Mutating a minibinder against a Lachnospiraceae DUF2513 domain-containing protein

Target sequence, possibly one domain of the full protein: MKLNPDCIRDILLVVEEIPDINHHWRFDKETVPELLPNYSFDEVMYHIRQCQLNEFFFQASCNITGTCYTISDLSPKGHEFLANIRNDSFYNKVKDIGTELGVQSLKDLTQIALSAASLVIKSHFNLP

Starting binder, 75 residues: MEELFRLIESGTLTREQADEAARELNARARNEEQRQRIRRFIIRLRVAVYFLARGEDREAARLARSLVRELREIV

Backbone model:
């Protein structure tokens, strides 16, 4: 399935709202339409798996049939990525660069966001 | 959008009302930056409805305060 950065950010925004360590998110055929109705169940589950493989979750597990993901929290890497793309102008630039370069992996998209953030910081310190 | 403010503040927002709010807010979007801001707001609004449906009223109320602030920036 083609990577959809909007779906990635929306998943991370939902997971971020977990109230404390004693709670977890369950993503299944019931909860996905409640939380993320703009995406199909298959698209959401695919992108949750991409986030898990890219280590954006502190702890995540899928049942044997692939019909339910349980997610505890964002990892430090997940928090950092979301913090970078929370700004809408920055996020739109990251997506545009990803499209121009033909990026198809979350790993490469993450690197684009980190590199762009580094350039903004360097530019800020170089100003009088 | 006075009714949406009231529904958020009173903690009585339903999934159907959130869906209607999403349609109305998306129709107001003038550019890509505003569209993305509305998308983020709607995600958090749906999370609040999710908490309300499960009796997590404290968490919904905590989220409601930030949602009201965000909605003011949109409208």
């Amino acid at each position: 399935m083609k990577l959809n950065p909007d779906c990635i950010r929306d998943i991370l925004l939902v997971v971020e709202e977990i109230p404390d360590i004693n709670h977890h998110w369950r993503f299944d055929k019931e909860t996905v339409p409640e939380l993320l109705p703009n995406y199909s169940f298959d698209e959401v589950m695919y992108h949750i798996r991409q986030c898990q493989l890219n280590e954006f979750f502190f702890q995540a597990s899928c049942n044997i049939t692939g019909t339910c993901y349980t997610i505890s929290d964002l990892s430090p890497k997940g928090h950092e990525f979301l913090a970078n793309i929370r700004n809408d102008s920055f996020y739109n630039k990251v997506k545009d660069i990803g499209t121009e370069l033909g990026v198809q992996s979350l790993k490469d998209l993450t690197q684009i966001a980190l590199s762009a953030a580094s350039l903004v910081i360097k530019s800020h310190f170089n100003l009088p | 959008m006075e009714e949406l403010f009231r529904l958020i503040e009173s903690g009585t927002l339903t999934r159907e009302q959130a869906d209607e709010a999403a349609r109305e807010l998306n129709a107001r979007a003038r550019n890509e930056e505003q569209r993305q801001r509305i998308r983020r707001f709607i995600i958090r609004l749906r999370v609040a409805v999710y908490f309300l449906a499960r009796g997590e009223d404290r968490e919904a109320a905590r989220l409601a305060r930030s949602l009201v602030r965000e909605l003011r920036e949109i409208v």

The site was a largely helical surface, met mainly by the binder's third helix. Binder Q36, R39, R40 and R44 faced a charged region that included target D6, R9, D10, E17 and D88. Further along, binder V47, Y50 and F51 lay against a more hydrophobic patch formed by target V14, P19, W25 and L35. Nothing was measured at the bench: all structures and effects on binding were computed.

Mutant 1. R39F replaced a helix 3 arginine that rested against target D6 and formed a salt bridge with target D10. The predicted affinity showed a large decline from the starting design, which remained the current lead. The mutant could not be placed reliably on the target. A phenyl ring probably suited this acidic patch poorly, since it would crowd the carboxylates without compensating their charge.

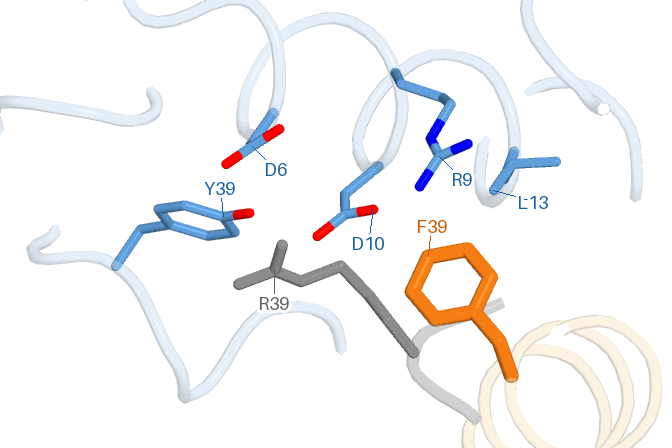
R39F near target D6, R9, D10, L13 and Y39, with the old side chain in gray, the new one in orange and target residues in blue. Here and below, any dashes link polar atoms that lie close in one sampled model; a bond that most other predictions lack is treated as absent in the text.

Mutant 2. E33D+E56R+E59N changed three binder glutamates. E33 in helix 3 had grazed target D88, S89 and N92, loop residue E56 had brushed target H23, and E59 in helix 4 had leaned on target P19. Against the target, this mutant was predicted to perform far better than the current lead, and all three mutations were carried forward. D33 settled against target S89 and hydrogen-bonded to target N92. R56 formed a salt bridge with target D20 and a hydrogen bond with target H23, while N59 stayed on target P19. New hydrogen bonds also joined the binder's E32 backbone to target N92, and binder Q36 to target D6 and R9. The shorter acid at 33 and the charge reversal at 56 were both plausible contributors, but neither was tested alone.

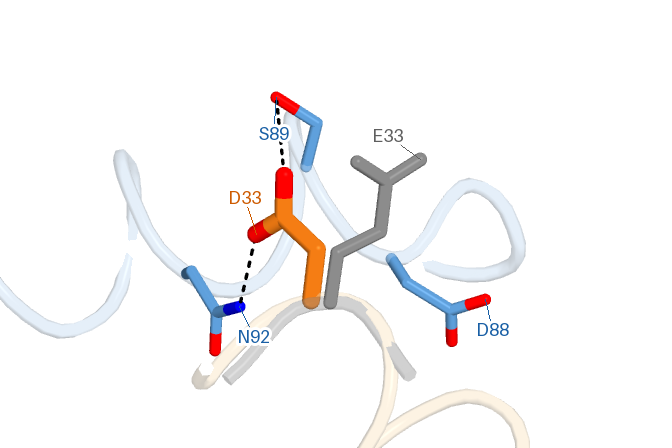
E33D beside target D88, S89 and N92.

Mutant 3. F51L+R56G+L63K altered the ring lying on target P19 and W25, the arginine paired with target D20 and H23, and a helix 4 leucine just within reach of target E17. After these mutations, the modelled affinity was much lower, and they were dropped. L51 kept target P19 but lost W25, G56 made no lasting contact, and K63 only skimmed target E17. The backbone hydrogen bond from binder E32 also disappeared. The lost aromatic contact and loop salt bridge may both have mattered.

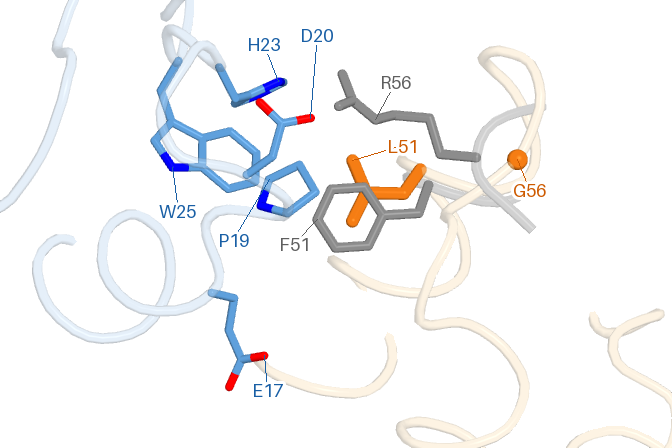
F51L and R56G with target E17, P19, D20, H23 and W25.

Mutant 4. R46F replaced a helix 3 arginine that lay against target P37. The computed call was that binding went sharply down, so R46 stayed. F46 contacted target L101, outside the original site, and binder R56 lost its hydrogen bond to target H23. The exposed ring may have favored a competing, poorer placement of the binder.

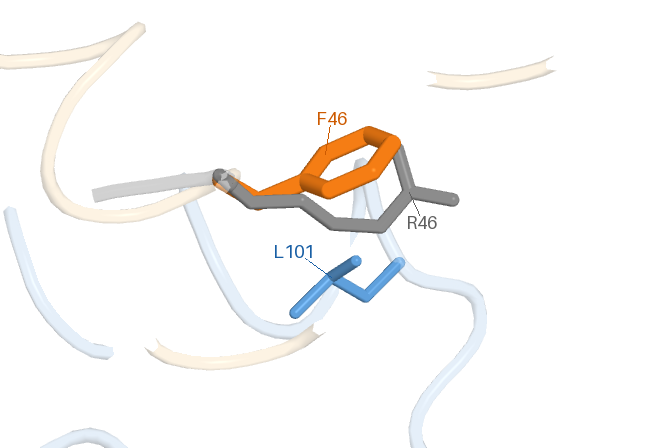
R46F beside target L101, with the old binder laid onto the new pose.

Mutant 5. R37A+V49A+Y50F fell entirely within helix 3. R37 had lightly touched target D88, V49 had no persistent target partner, and Y50 had rested on target W25, E34 and L35. The affinity prediction was a steep decline from the current lead, and the set was discarded. Neither alanine held a contact, whereas F50 kept the tyrosine's partners and added target T31, and binder V47 reached target W25. However, binder E32, D33 and R40 lost contacts with target N92, S89 and R9, respectively. Loosening at this polar end may have outweighed the gains, though no single mutation could be blamed.

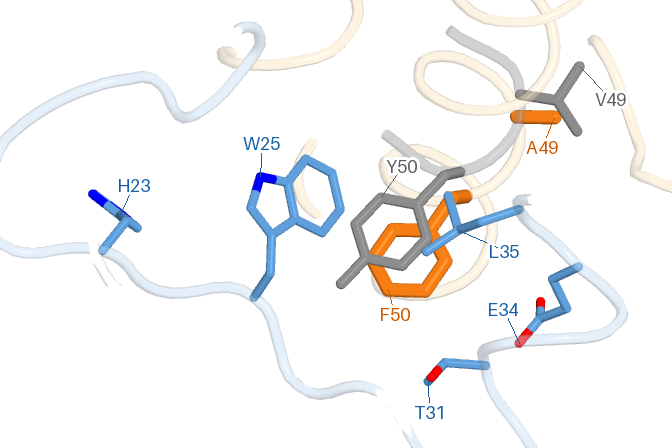
Y50F and V49A with target H23, W25, T31, E34 and L35.

Mutant 6. R54F exchanged a helix 3 arginine that formed a salt bridge with target E34. Against the target, the mutant was predicted to perform far worse than the current lead, and it was set aside. No dependable bound arrangement emerged, so contacts could not explain the result. One possibility was that a large hydrophobic ring was ill suited to this polar edge.

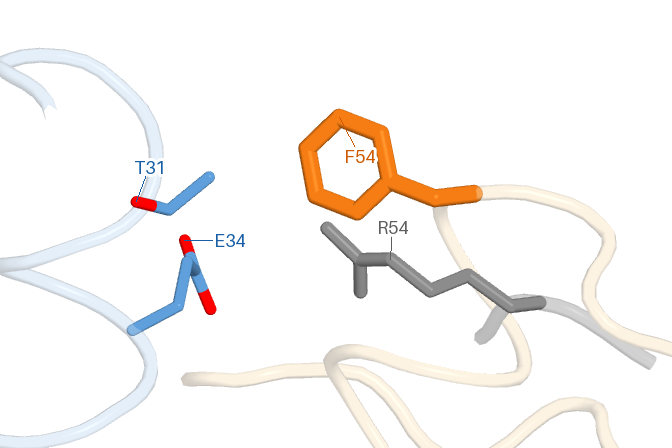
R54F near target T31 and E34.

Mutant 7. R46F+R54Q+L63T changed the residues that had, respectively, rested on target P37, paired with target E34 and grazed target E17. After these mutations, the expected affinity was lower, and the current lead stood. The binder adopted a different pose, with F46 against target E100 and L101, T63 faintly touching target L119, and Q54 without a steady partner. As in mutant 4, phenylalanine at 46 ended up at target L101, which again suggested that it drew the binder toward a less favorable placement.

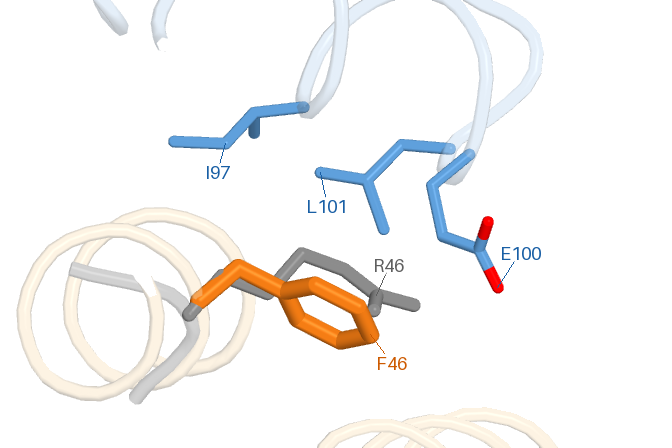
R46F with target I97, E100 and L101, the old binder being laid onto the new pose.

Mutant 8. I43V shortened a residue in the middle of helix 3 that touched target D10 and L13. The call from the prediction was that binding went up, and V43 joined the current lead. Valine kept target D10 but gave up L13. The binder's R37 backbone gained a hydrogen bond to target D88, while binder R56 lost its hydrogen bond to target H23. A smaller side chain that was still branched and nonpolar may have let the helix seat more comfortably.

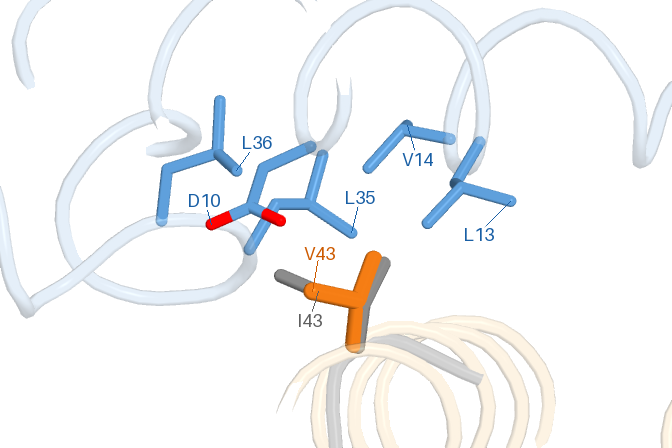
I43V among target D10, L13, V14, L35 and L36.

Mutant 9. R37A truncated the residue whose backbone now hydrogen-bonded to target D88. The predicted affinity showed no real departure from the current lead, and R37 was retained. A37 made only glancing contact with target D88, and binder R39 lost a hydrogen bond to target Y39. In this background, the long side chain at 37 appeared dispensable.

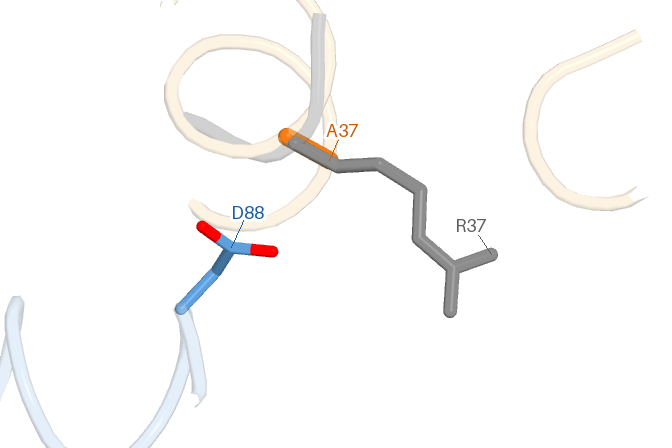
R37A beside target D88.

Mutant 10. E32D shortened a helix 3 residue whose backbone hydrogen-bonded to target N92. Against the target, the mutant was modelled as performing on par with the current lead, so E32 stayed. D32 made the same bond. Because the interaction used the main chain, side-chain length probably mattered little.

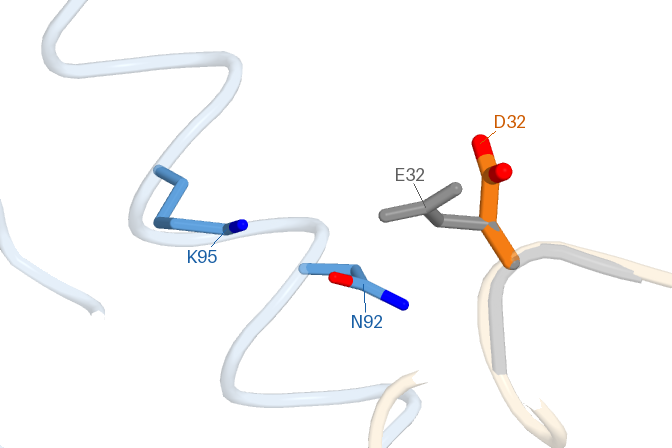
E32D near target N92 and K95.

Mutant 11. Y50L replaced the tyrosine lying on target W25 and L35. After Y50L, the computed affinity was much lower, and the mutation was rejected. Leucine touched the same target residues, so the identity of its partners did not explain the loss. A broad, flat ring may have covered this patch better than a short branched chain, although a role for the tyrosine hydroxyl could not be excluded.

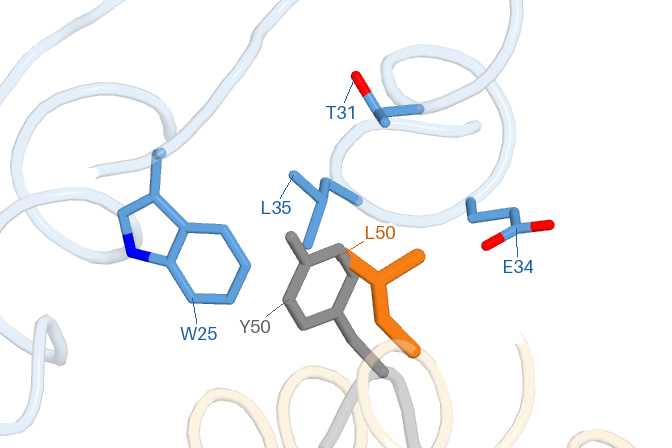
Y50L with target W25, T31, E34 and L35.

Mutant 12. R15P+E32K+V47Y changed a helix 2 arginine that hydrogen-bonded to the backbone of target P33 and touched target E34, the glutamate whose backbone bonded to target N92, and a helix 3 valine against target V14 and E17. The modelled call was that binding went far down, and none was kept. The binder's position on the target became uncertain. Proline could have disrupted helix 2, tyrosine could have overfilled the valine's space, and lysine reversed a charge, but these effects could not be separated.

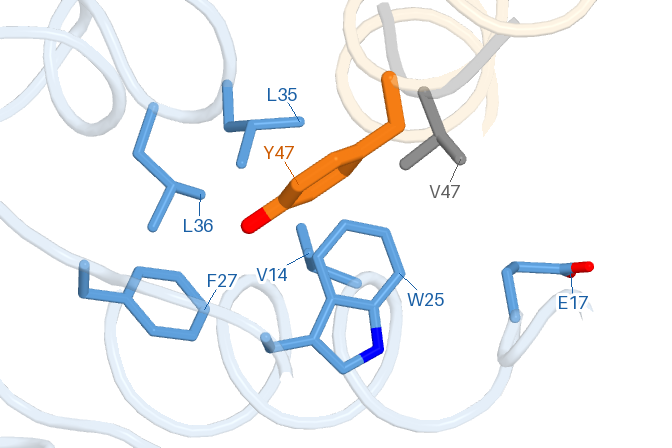
V47Y near target V14, E17, W25, F27, L35 and L36, with the mutant laid onto the earlier design's pose.

Mutant 13. R54E reversed the charge of the arginine paired with target E34. The affinity prediction was an improvement over the current lead, and E54 was carried forward. The glutamate made no stable target contact, so direct interactions did not account for the gain. It may have helped the binder's own helix or charge balance. The salt bridge was evidently not required, which suggested that mutant 6 had suffered from gaining phenylalanine more than from losing arginine.

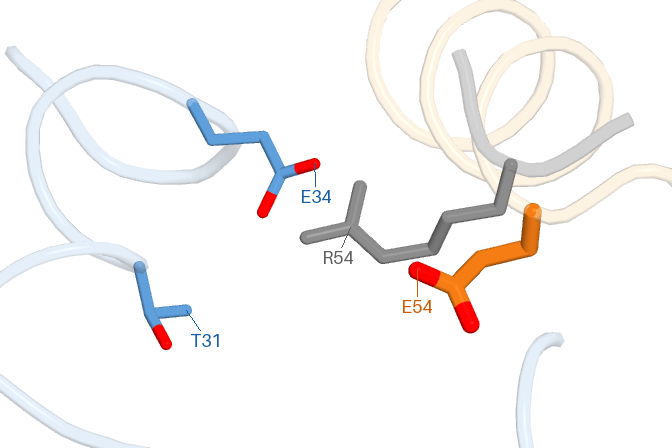
R54E near target T31 and E34.

Mutant 14. Y50L+F51W+R56F altered the end of helix 3 and the following loop. In the current lead, Y50 touched target I18, E34 and L35, and F51 touched target E17 and I18. R56 bonded to the backbone of target I18, paired with target D20 and leaned on target H23. Against the target, the mutant was predicted to perform far worse, and it was dropped. It yielded no trustworthy pose. Y50L had already been costly alone, and the bulkier ring at 51 and lost charge at 56 may have added to that cost.

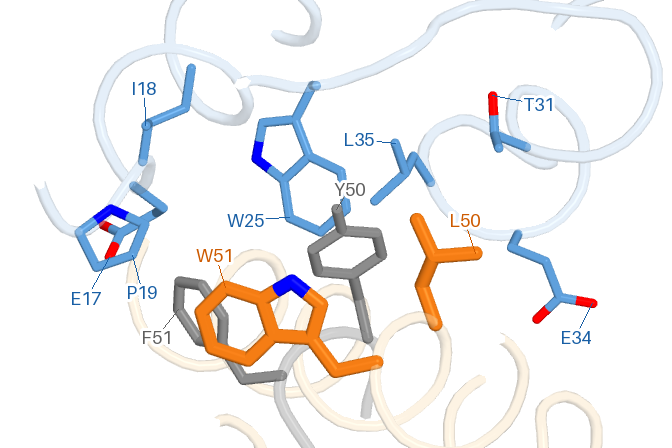
Y50L and F51W with target E17, I18, P19, W25, E34 and L35.

Mutant 15. V43N put an amide in place of the valine resting against target D10. After V43N, the predicted affinity was much lower, and valine stayed. The complex was too uncertain for new contacts to be read. Asparagine is close to valine in size, so the likelier problem was a polar group that is costly to bury near target L13 and V14.

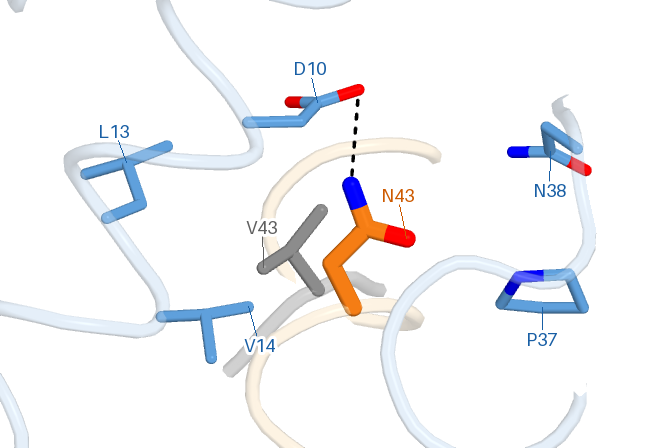
V43N among target D10, L13, V14, P37 and N38.

Mutant 16. Q36T+R39F+L63H changed two residues in helix 3 and one in helix 4. Q36 had hydrogen-bonded to target D6 and R9 while touching target D88 and Y91. R39 had paired with target D6, touched D10 and hydrogen-bonded to target Y39, and L63 had rested on target E17. The computed call was that binding went steeply down, leaving the current lead unchanged. No convincing placement was found. This echoed R39F alone, so the effects of the other two mutations remained unknown.

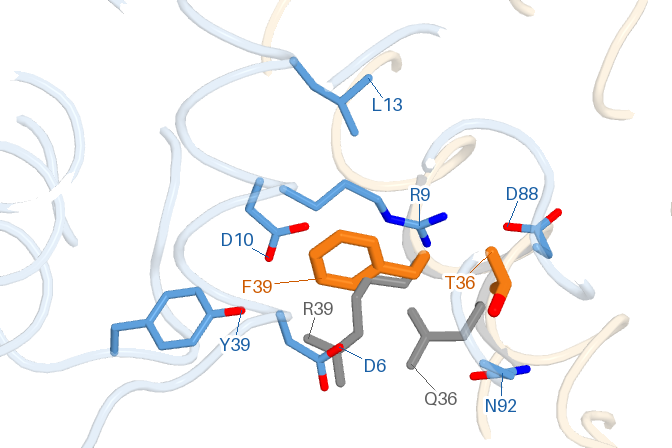
R39F and Q36T near target D6, R9, D10, Y39 and D88, with the mutant laid onto the earlier design's pose.

Mutant 17. Q36F replaced the glutamine that hydrogen-bonded to target D6 and R9 and lay against target D88 and Y91. The expected affinity showed a large decline from the current lead, and Q36 was retained. F36 touched all those residues plus target N92, and kept the backbone bond to target R9, but the side-chain hydrogen bonds were gone. Elsewhere, binder D33 gained a hydrogen bond to target S89 and binder V43 reached target L36, while binder R39, R40 and Y50 lost contacts with target Y39, R86 and L35, respectively. Filling this polar pocket probably could not substitute for satisfying its charged groups.

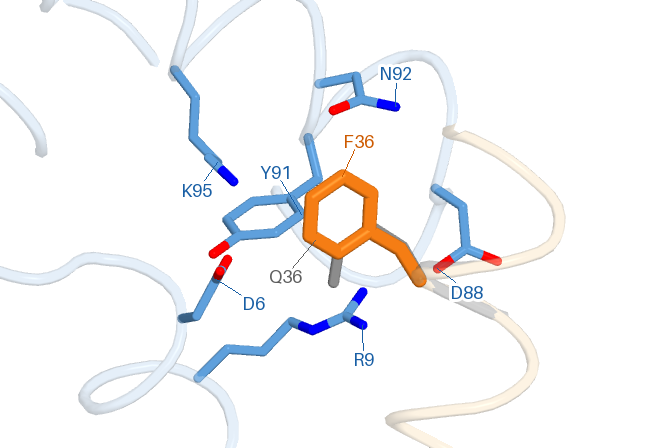
Q36F among target D6, R9, D88, Y91, N92 and K95.

Mutant 18. R40K exchanged a helix 3 arginine that formed a salt bridge with target D88, bonded to the backbone of target R86, and lay against target R86, L13 and the like-charged R9. Against the target, the mutant was predicted to perform about as well as the current lead, and R40 stayed. Lysine preserved these interactions apart from the close packing with target R86. Either long, positively charged side chain seemed adequate.

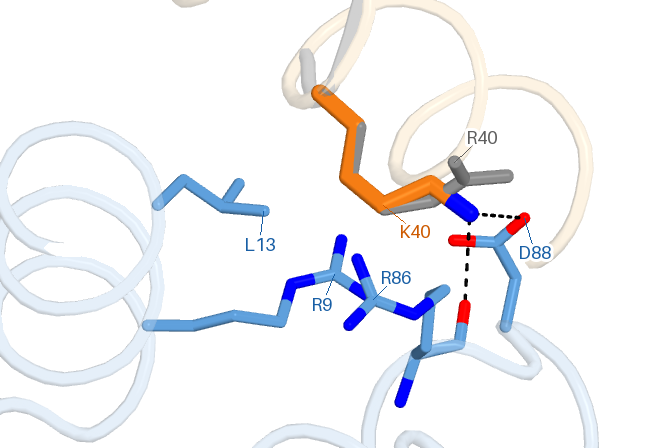
R40K with target R9, L13, R86 and D88.

The best design overall was mutant 13, which carried E33D+I43V+R54E+E56R+E59N. It was predicted to bind far better than the starting design, and its interface was modelled with confidence.

Final binder: MEELFRLIESGTLTREQADEAARELNARARNEDQRQRIRRFIVRLRVAVYFLAEGRDRNAARLARSLVRELREIV

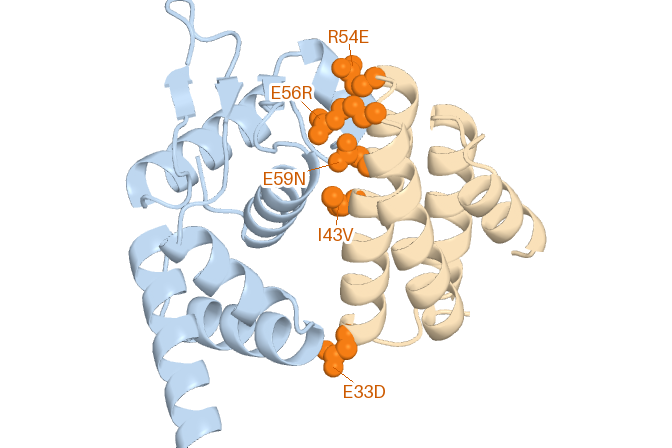
The whole final complex, with the target in pale blue, the binder in pale orange and side chains that differ from the start as orange spheres.

For this target, the predictions favored a binder helix that was polar at one end and more hydrophobic toward the other. At the polar end, they favored a hydrogen-bonding glutamine at binder 36 for target D6 and R9, arginine at 39 for target D6 and D10, and arginine or lysine at 40 for target D88. In the middle, small nonpolar valine was preferred at 43. Beyond it, binder V47, Y50 and F51 covered the surface around target E17, I18 and L35, with the clearest evidence for tyrosine at 50. Binder D33 and R56 extended the interface to target N92 and D20, though they were favored only as a set with N59. Binder 54 did best as glutamate despite having no steady partner, while 32 tolerated aspartate and 37 tolerated alanine.

The predictions disfavored phenylalanine in place of the polar residues at binder 36, 39, 46 and 54, as well as asparagine at 43 and leucine at 50. Combinations that replaced both F51 and R56, or that included proline at 15 and tyrosine at 47, also fared poorly. Overall, matching each side chain's size and polarity to its part of the site was favored over adding hydrophobic bulk.